Binding this HTH cro/C1-type domain-containing protein posed a problem of mixed chemistry. Its largely helical site interspersed aromatic and aliphatic side chains with acidic ones, so a nanobody had to cover greasy patches without leaving buried carboxylates unpaired.

Target sequence: MNIKPIRNDDDLQAAFRRLEAIFQAEPGTPEADEMEVLVTLIEVYENRHYPIHPANPIDAIKFCMDQQGLTPRDLERYIGPSGRVSEVLNGKRGLSLSMIKRLHDGLRIPYESLLASA

Starting nanobody: QWQLVESGGGLVQAGGSLRLSCTASGFTFRPFYIGWYRQTAGNEREWVALILKGGMKLYADSVKGRFTISRDNAKNTVYLQMNSLKPEDTAVYYCTAFAREGGSLWRQYWGQGTPVTVSS

This is the structural model for those sequences.
Amino acid sequence: MNIKPIRNDDDLQAAFRRLEAIFQAEPGTPEADEMEVLVTLIEVYENRHYPIHPANPIDAIKFCMDQQGLTPRDLERYIGPSGRVSEVLNGKRGLSLSMIKRLHDGLRIPYESLLASA
Amino acid sequence: QWQLVESGGGLVQAGGSLRLSCTASGFTFRPFYIGWYRQTAGNEREWVALILKGGMKLYADSVKGRFTISRDNAKNTVYLQMNSLKPEDTAVYYCTAFAREGGSLWRQYWGQGTPVTVSS
């Protein structure tokens, strides 16, 4: 019920222990709402202390999908039809410059990550 | 489907080392967290080491400085390097992951477990 900021690693461990206690919460319950808040707070803390450095563009896209709760269907407006999305995510098709621009503009993925070579 | 497969457990003398592996399939490699719990006889499972999706690592106080968790994205595998093992570390070690399935649905996944025995 109490929402507390995460200021240090001890706060982080406490937040994780609370998350652990409620990770089976059903959607639509107060515990499920608390779980979403805890996940958000932990992600903010992690981004401040351990900035994300994906090794290649596909990892960067997948990381963004996980953070925003996106599915491959949600990528269609940035990459193209579902077949193209699948090929990109499986490494069978490279990113065009237009895809990179749309992914950057729409999902705020740094150009450095999208242009990196694995 | 989502599957976690552990390996690397076994018998080792106190002070020794062991490396556990967990190969993940059926979901993106970066769940919200992935890592290890353990369960001693007659007790609840306890967390040991976790990697958050951003790469941050969490360790239980009882294993800090002795255990190291790492991840190999190319192999979809998470490792637990266990050094300076003590008889108290004897447990069944479970790989676990916590991930969003879609929308607001979250799921906790468990492997079948790999036993580790540390003899004095």

All structures and effects on binding described here were computed, not measured in an experiment. Numbering runs sequentially along each chain rather than by an antibody scheme. Each mutant was compared with its template, the best design up to that point.

## Mutant 1: CDR1 and CDR2

T28N/F32L/G54Q was predicted to bind better and became the template. The starting nanobody had no reliable placement, leaving no old contacts to compare. Its new Leu32 lay against target Val39, Ile42 and Glu43, while Gln54 hydrogen-bonded to target Glu46, Asn47 and the Ile52 backbone. Binder Asn28 only grazed target Asp66. Both packing and polar pairing plausibly helped, but no replacement was tested alone.

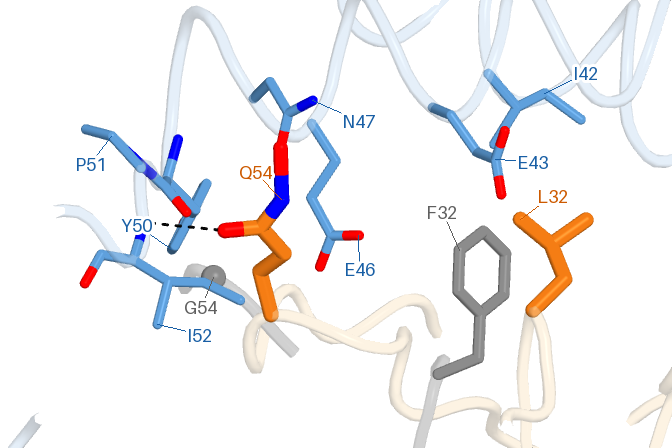
G54Q and F32L near target Ile42, Glu43, Glu46 and Asn47, with old side chains gray, new ones orange and target residues blue. These views use one predicted model apiece and draw its polar contacts as dashes; the text goes by what most predictions agree on, which may be fewer bonds.

## Mutant 2: position 56

With M56A, predicted binding was far better, and the replacement was kept. In CDR2, methionine had touched target Leu12, Tyr45, Glu46 and Tyr50; alanine retained the last two and the backbone hydrogen bond to Glu46. Binder Gln54 gained a bond to that glutamate's backbone, suggesting that less bulk let the loop settle more favorably.

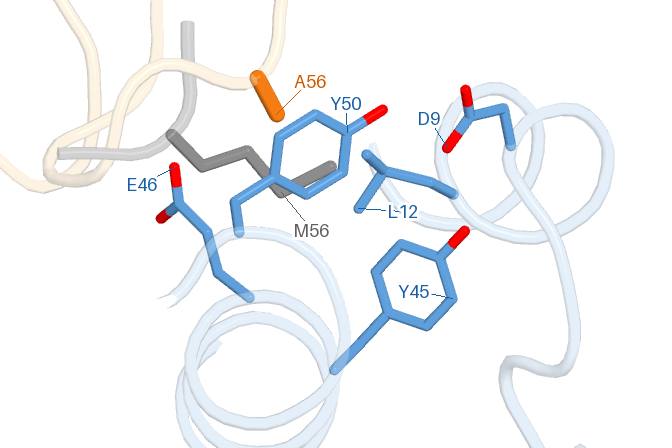
M56A beside target Leu12, Tyr45, Glu46 and Tyr50.

## Mutant 3: CDR2 and CDR3

K53R/W106K/Q108V was predicted to bind worse. Arginine preserved the salt bridge to target Glu43, and valine still met target Phe23, but lysine lost tryptophan's contact with target Val39. Binder Leu32 also shed contacts, and Arg100 lost its salt bridge to target Glu36, so the cost may have been shared.

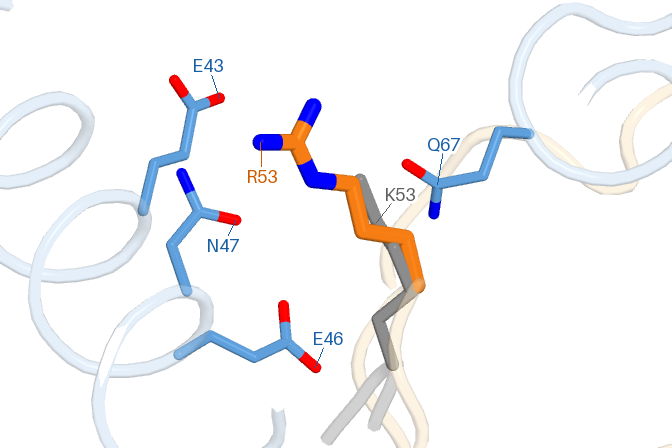
K53R near target Glu43, Glu46 and Gln67.

## Mutant 4: positions 30, 52 and 55

The prediction for R30E/L52W/G55Y was worse binding. The new CDR2 rings reached further, Trp52 to target Phe16 and Ile42, and Tyr55 to target Phe63 and Gln67. However, binder positions 55 and 56 lost their backbone hydrogen bonds to target Glu46, and Glu30 gave up arginine's contacts with target Asp66 and Gln67. Extra packing apparently could not compensate.

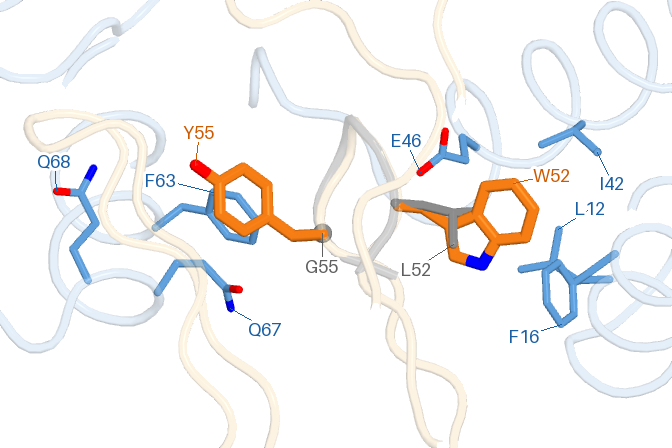
L52W and G55Y near target Phe16, Glu46 and Phe63, with the old binder overlaid on the new pose.

## Mutant 5: position 33

Y33F, in CDR1, was predicted to bind far worse. Tyrosine had rested on target Phe16; phenylalanine also reached target Leu19 and Phe23, while neighboring Leu32 left target Ile42 and Glu43. The hydroxyl may have helped position the loop, although no hydrogen bond to the target accounted for its value.

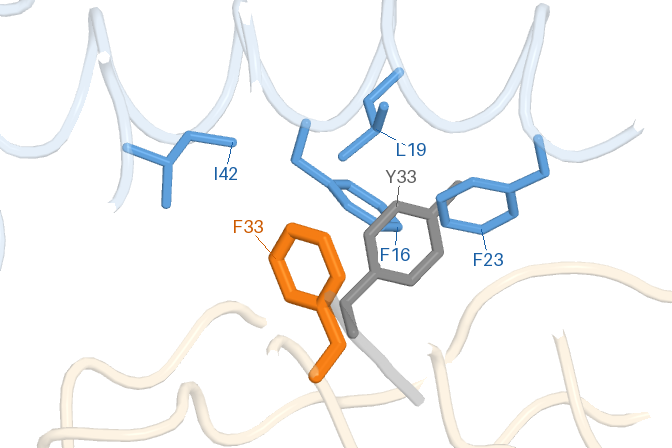
Y33F among target Phe16, Leu19, Phe23 and Ile42.

## Mutant 6: position 108

Shortening a CDR3 amide with Q108N made predicted binding worse. Both side chains touched target Phe23, and binder Trp106 even gained target Met35, so the contacts did not explain the decline.

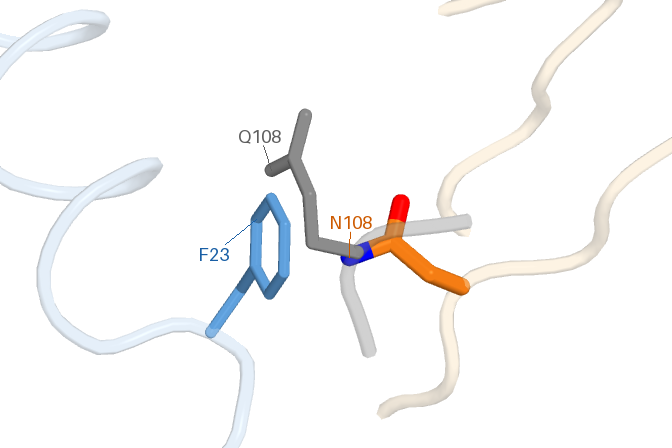
Q108N beside target Phe23.

## Mutant 7: all three CDRs

Y33W/L52V/F98Y was expected to bind far worse. The pose moved: Tyr98 hydrogen-bonded to target Glu20 but abandoned target Leu19, Phe23 and Met35, which phenylalanine had covered. Binder Trp33 spread onto target Leu19 and Ile42, Val52 lost target Leu12, and binder Leu32 lost its packing. New polar bonds seemed a poor trade for that hydrophobic fit.

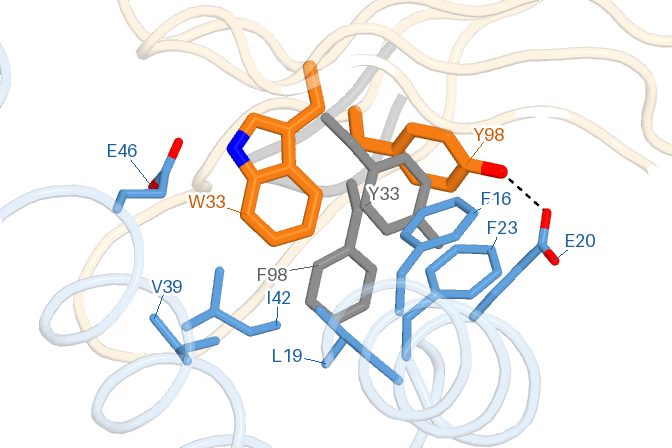
F98Y and Y33W near target Phe16, Leu19, Glu20 and Phe23.

## Mutant 8: positions 33, 107 and 108

Far worse binding was predicted for Y33F/R107Q/Q108R. Binder positions 33 and 108 still met target Phe16 and Phe23, respectively, while Gln107 lost arginine's faint contact with the target's Ala25–Pro27 loop. Since Y33F had been costly alone, it may have sufficed here.

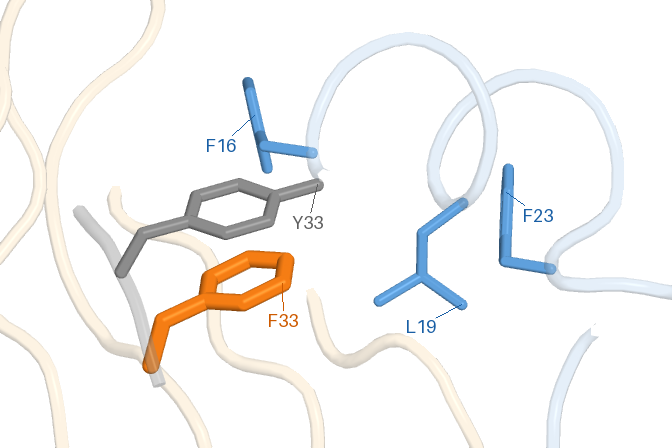
Y33F beside target Phe16, Leu19 and Phe23.

## Mutant 9: position 105

L105P left predicted binding about the same and was not adopted. Proline kept target Pro27 but lost leucine's contacts with target Ala32 and Met35. Either this CDR3 packing mattered little, or new contacts from binder Arg30 and Lys53 offset it.

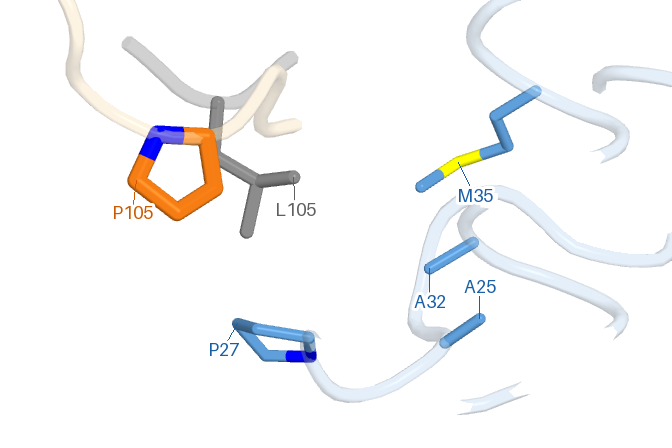
L105P near target Pro27, Ala32 and Met35.

## Mutant 10: positions 52, 106 and 108

L52K/W106E/Q108V was predicted to bind far worse, and no dependable complex emerged. In the template, Leu52 had touched target Leu12 and Glu46, and Trp106 had covered target Val39. Placing charges against partly hydrophobic surfaces probably carried a desolvation cost.

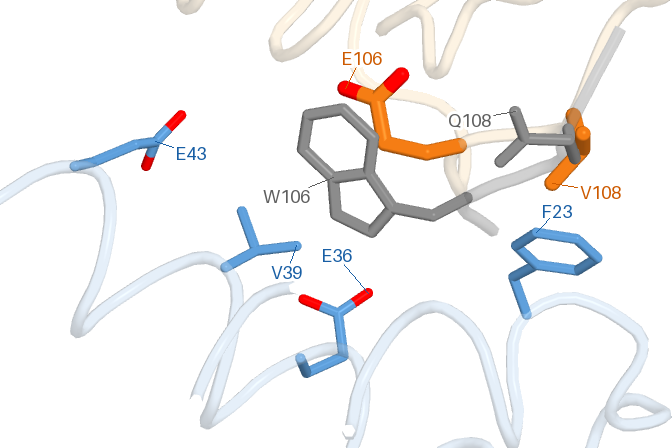
W106E and Q108V overlaid on the template's pose, near target Phe23, Glu36 and Val39.

## Mutant 11: position 57

Predicted binding was essentially unchanged by K57P, so the template stayed. The CDR2 lysine had made no lasting contact, whereas proline met target Tyr50. In a shifted pose, binder Arg30 formed a salt bridge with target Asp59 while binder Leu32 lost its packing; gains and losses apparently balanced.

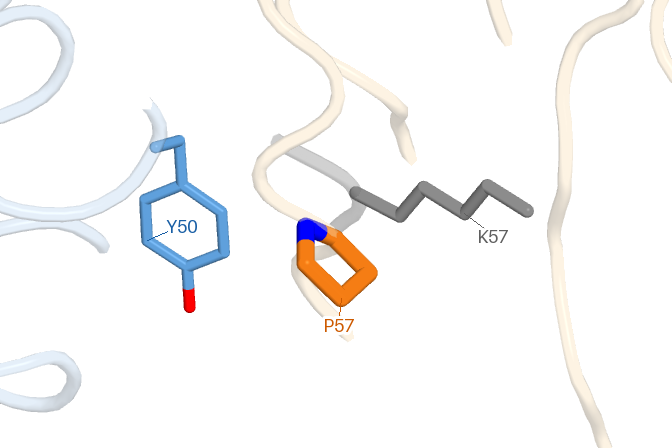
K57P beside target Tyr50.

## Mutant 12: across CDR2

L50Y/Q54M/L58H was predicted to bind far worse and could not be placed with confidence. Both template leucines had touched target Phe16, and Gln54 had hydrogen-bonded to target Glu46, Asn47 and Tyr50. Making the leucines more polar while removing the amide probably undermined both kinds of interaction.

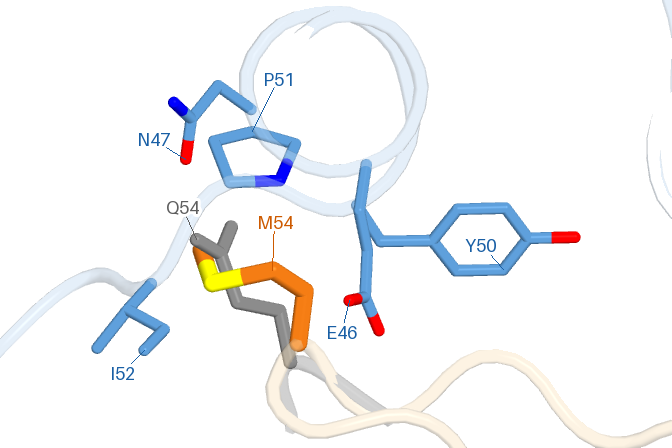
Q54M overlaid on the template's pose, near target Glu46, Asn47 and Tyr50.

## Mutant 13: positions 29 and 50

F29S/L50I was predicted to bind better and took over as template. Binder position 29 made no persistent contact before or after, and Ile50 met target Phe16 as leucine had. Binder Lys53 gained packing against target Glu43, while Leu52 lost target Leu12. These small changes did not reveal which replacement helped.

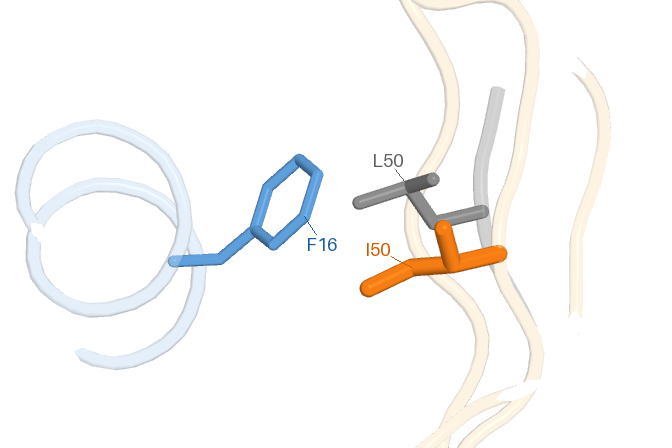
L50I beside target Phe16.

## Mutant 14: position 56 revisited

The reversion A56M was predicted to bind worse. Methionine regained target Leu12 and Tyr45, but binder Gln54 lost hydrogen bonds to the backbones of target Glu46 and Tyr50. This mirrored mutant 2, supporting the idea that bulk here disturbed the neighboring polar network.

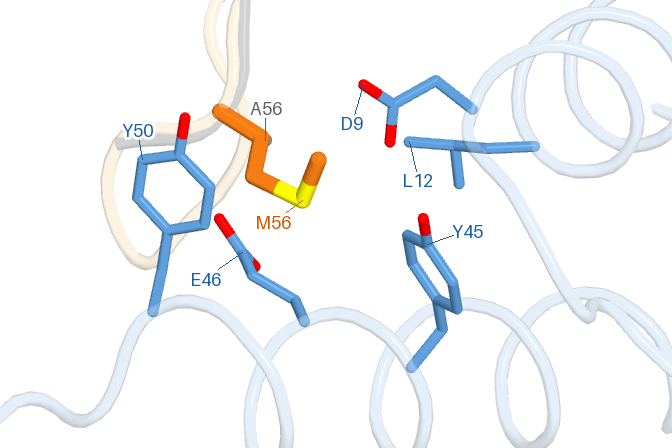
A56M near target Leu12, Tyr45 and Glu46, with the old binder overlaid on the new pose.

## Mutant 15: within CDR3

For F98T/R100Y, predicted binding was far worse, with no trustworthy pose. Binder Phe98 had covered target Leu19, Phe23 and Met35, whereas Arg100 had only brushed target Glu36. Losing the phenyl ring seemed the likelier cause, though it was not isolated.

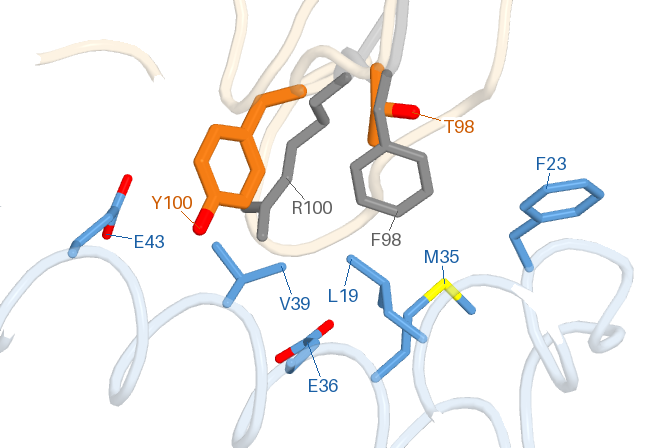
F98T and R100Y overlaid on the template's pose, near target Leu19, Phe23, Met35 and Glu36.

## Mutant 16: position 32

Trimming a CDR1 side chain with L32V gave worse predicted binding. Leucine had spanned target Val39, Ile42 and Glu43; valine reached only Val39, presumably being too short to bridge adjacent turns of the helix.

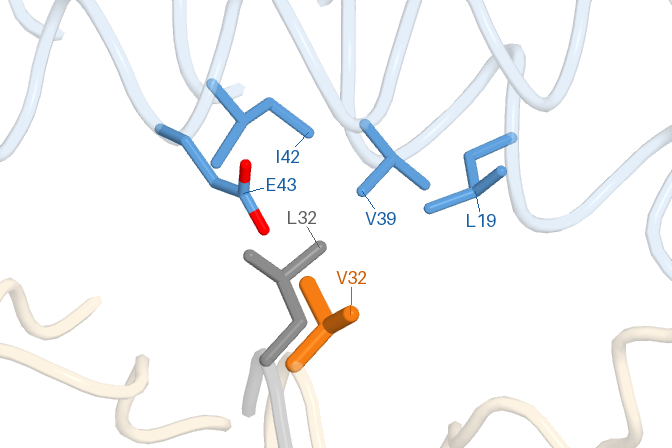
L32V facing target Val39, Ile42 and Glu43.

## Mutant 17: the end of CDR2

A56K/L58V/Y59F was predicted to bind far worse. Binder Lys56 gained a salt bridge to target Asp9 but lost the backbone bond to target Glu46, and binder Gln54's network thinned. Val58 scarcely reached target Leu12 and Phe16, where leucine had packed, while position 59 remained peripheral. Added bulk and lost reach may both have contributed.

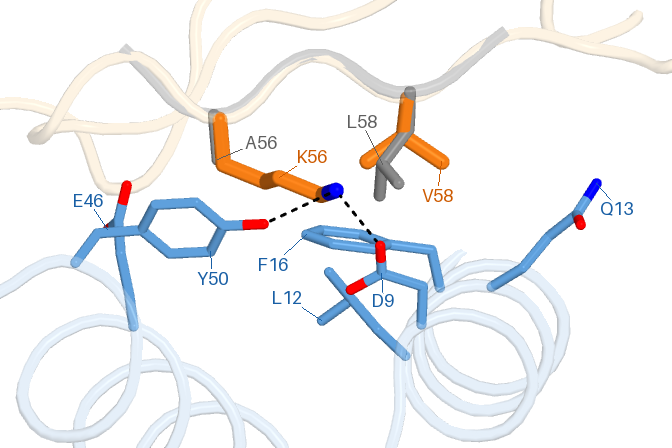
A56K and L58V near target Asp9, Leu12, Phe16 and Glu46, with the old binder overlaid on the new pose.

## Mutant 18: the middle of CDR2

With K53R/Q54G/A56M, the nanobody was expected to bind far worse. Arginine maintained the salt bridge to target Glu43, but of glutamine's network, glycine kept only the backbone bond to target Glu46. The drop exceeded that for A56M alone, pointing to the missing amide without clearing arginine.

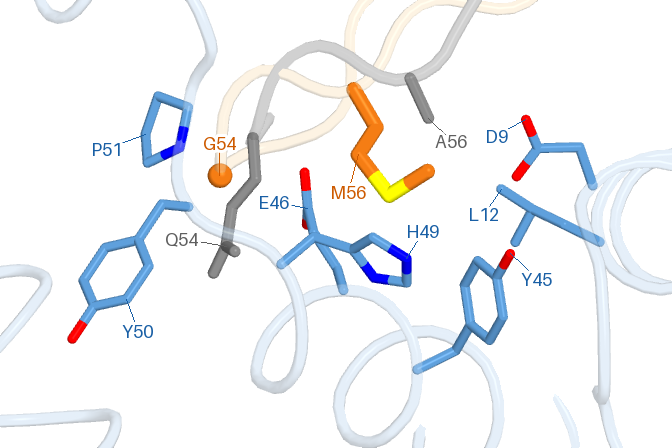
Q54G and A56M near target Tyr45, Glu46 and Tyr50.

## Mutant 19: positions 58, 98 and 106

L58V/F98L/W106Y was predicted to bind far worse. Binder Val58 kept leucine's partners this time, and Tyr106 held target Val39 while adding Met35. Leu98, however, lost target Leu19 and Phe23, again suggesting, without proving, a need for phenylalanine.

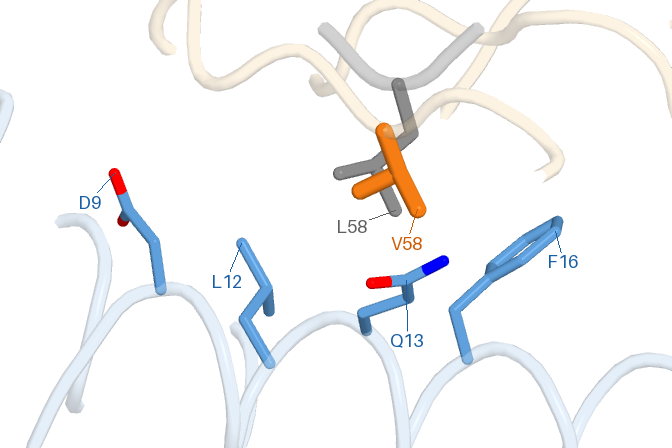
L58V beside target Leu12, Gln13 and Phe16.

## What the predictions favored

The best design was mutant 13, carrying T28N/F29S/F32L/L50I/G54Q/M56A. It was predicted to bind far better than the start, with moderate confidence in the modelled interface.

Final sequence: QWQLVESGGGLVQAGGSLRLSCTASGFNSRPLYIGWYRQTAGNEREWVAIILKQGAKLYADSVKGRFTISRDNAKNTVYLQMNSLKPEDTAVYYCTAFAREGGSLWRQYWGQGTPVTVSS

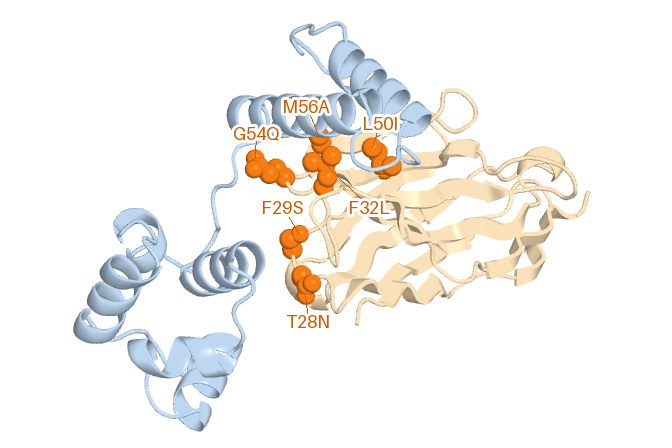
The final complex, with the target pale blue, the binder pale orange and side chains that differ from the start as orange spheres.

The predictions favored closely fitted hydrophobic side chains: Leu32 across target Val39 and Ile42; Tyr33, Ile50 and Leu58 around target Phe16; and Phe98 over target Leu19, Phe23 and Met35. Beside these, they favored a polar CDR2, with Lys53 pairing with target Glu43, an amide at 54 bonding to target Asn47 and nearby backbone, and a small Ala56 beside target Glu46. Binder framework residues Tyr37 and Trp47 also met target Glu20 and Phe16, respectively, but were never varied.

Single replacements supported binder Leu32, Tyr33, Ala56 and Gln108; the other preferences rested on combined changes. The predictions argued against bulk at 56, shortening 32 or 108, removing the Tyr33 hydroxyl and, less certainly, replacing Phe98 or putting charges at 52 and 106. Added contacts generally failed to pay when they displaced Leu32 or broke the hydrogen bonds around target Glu46.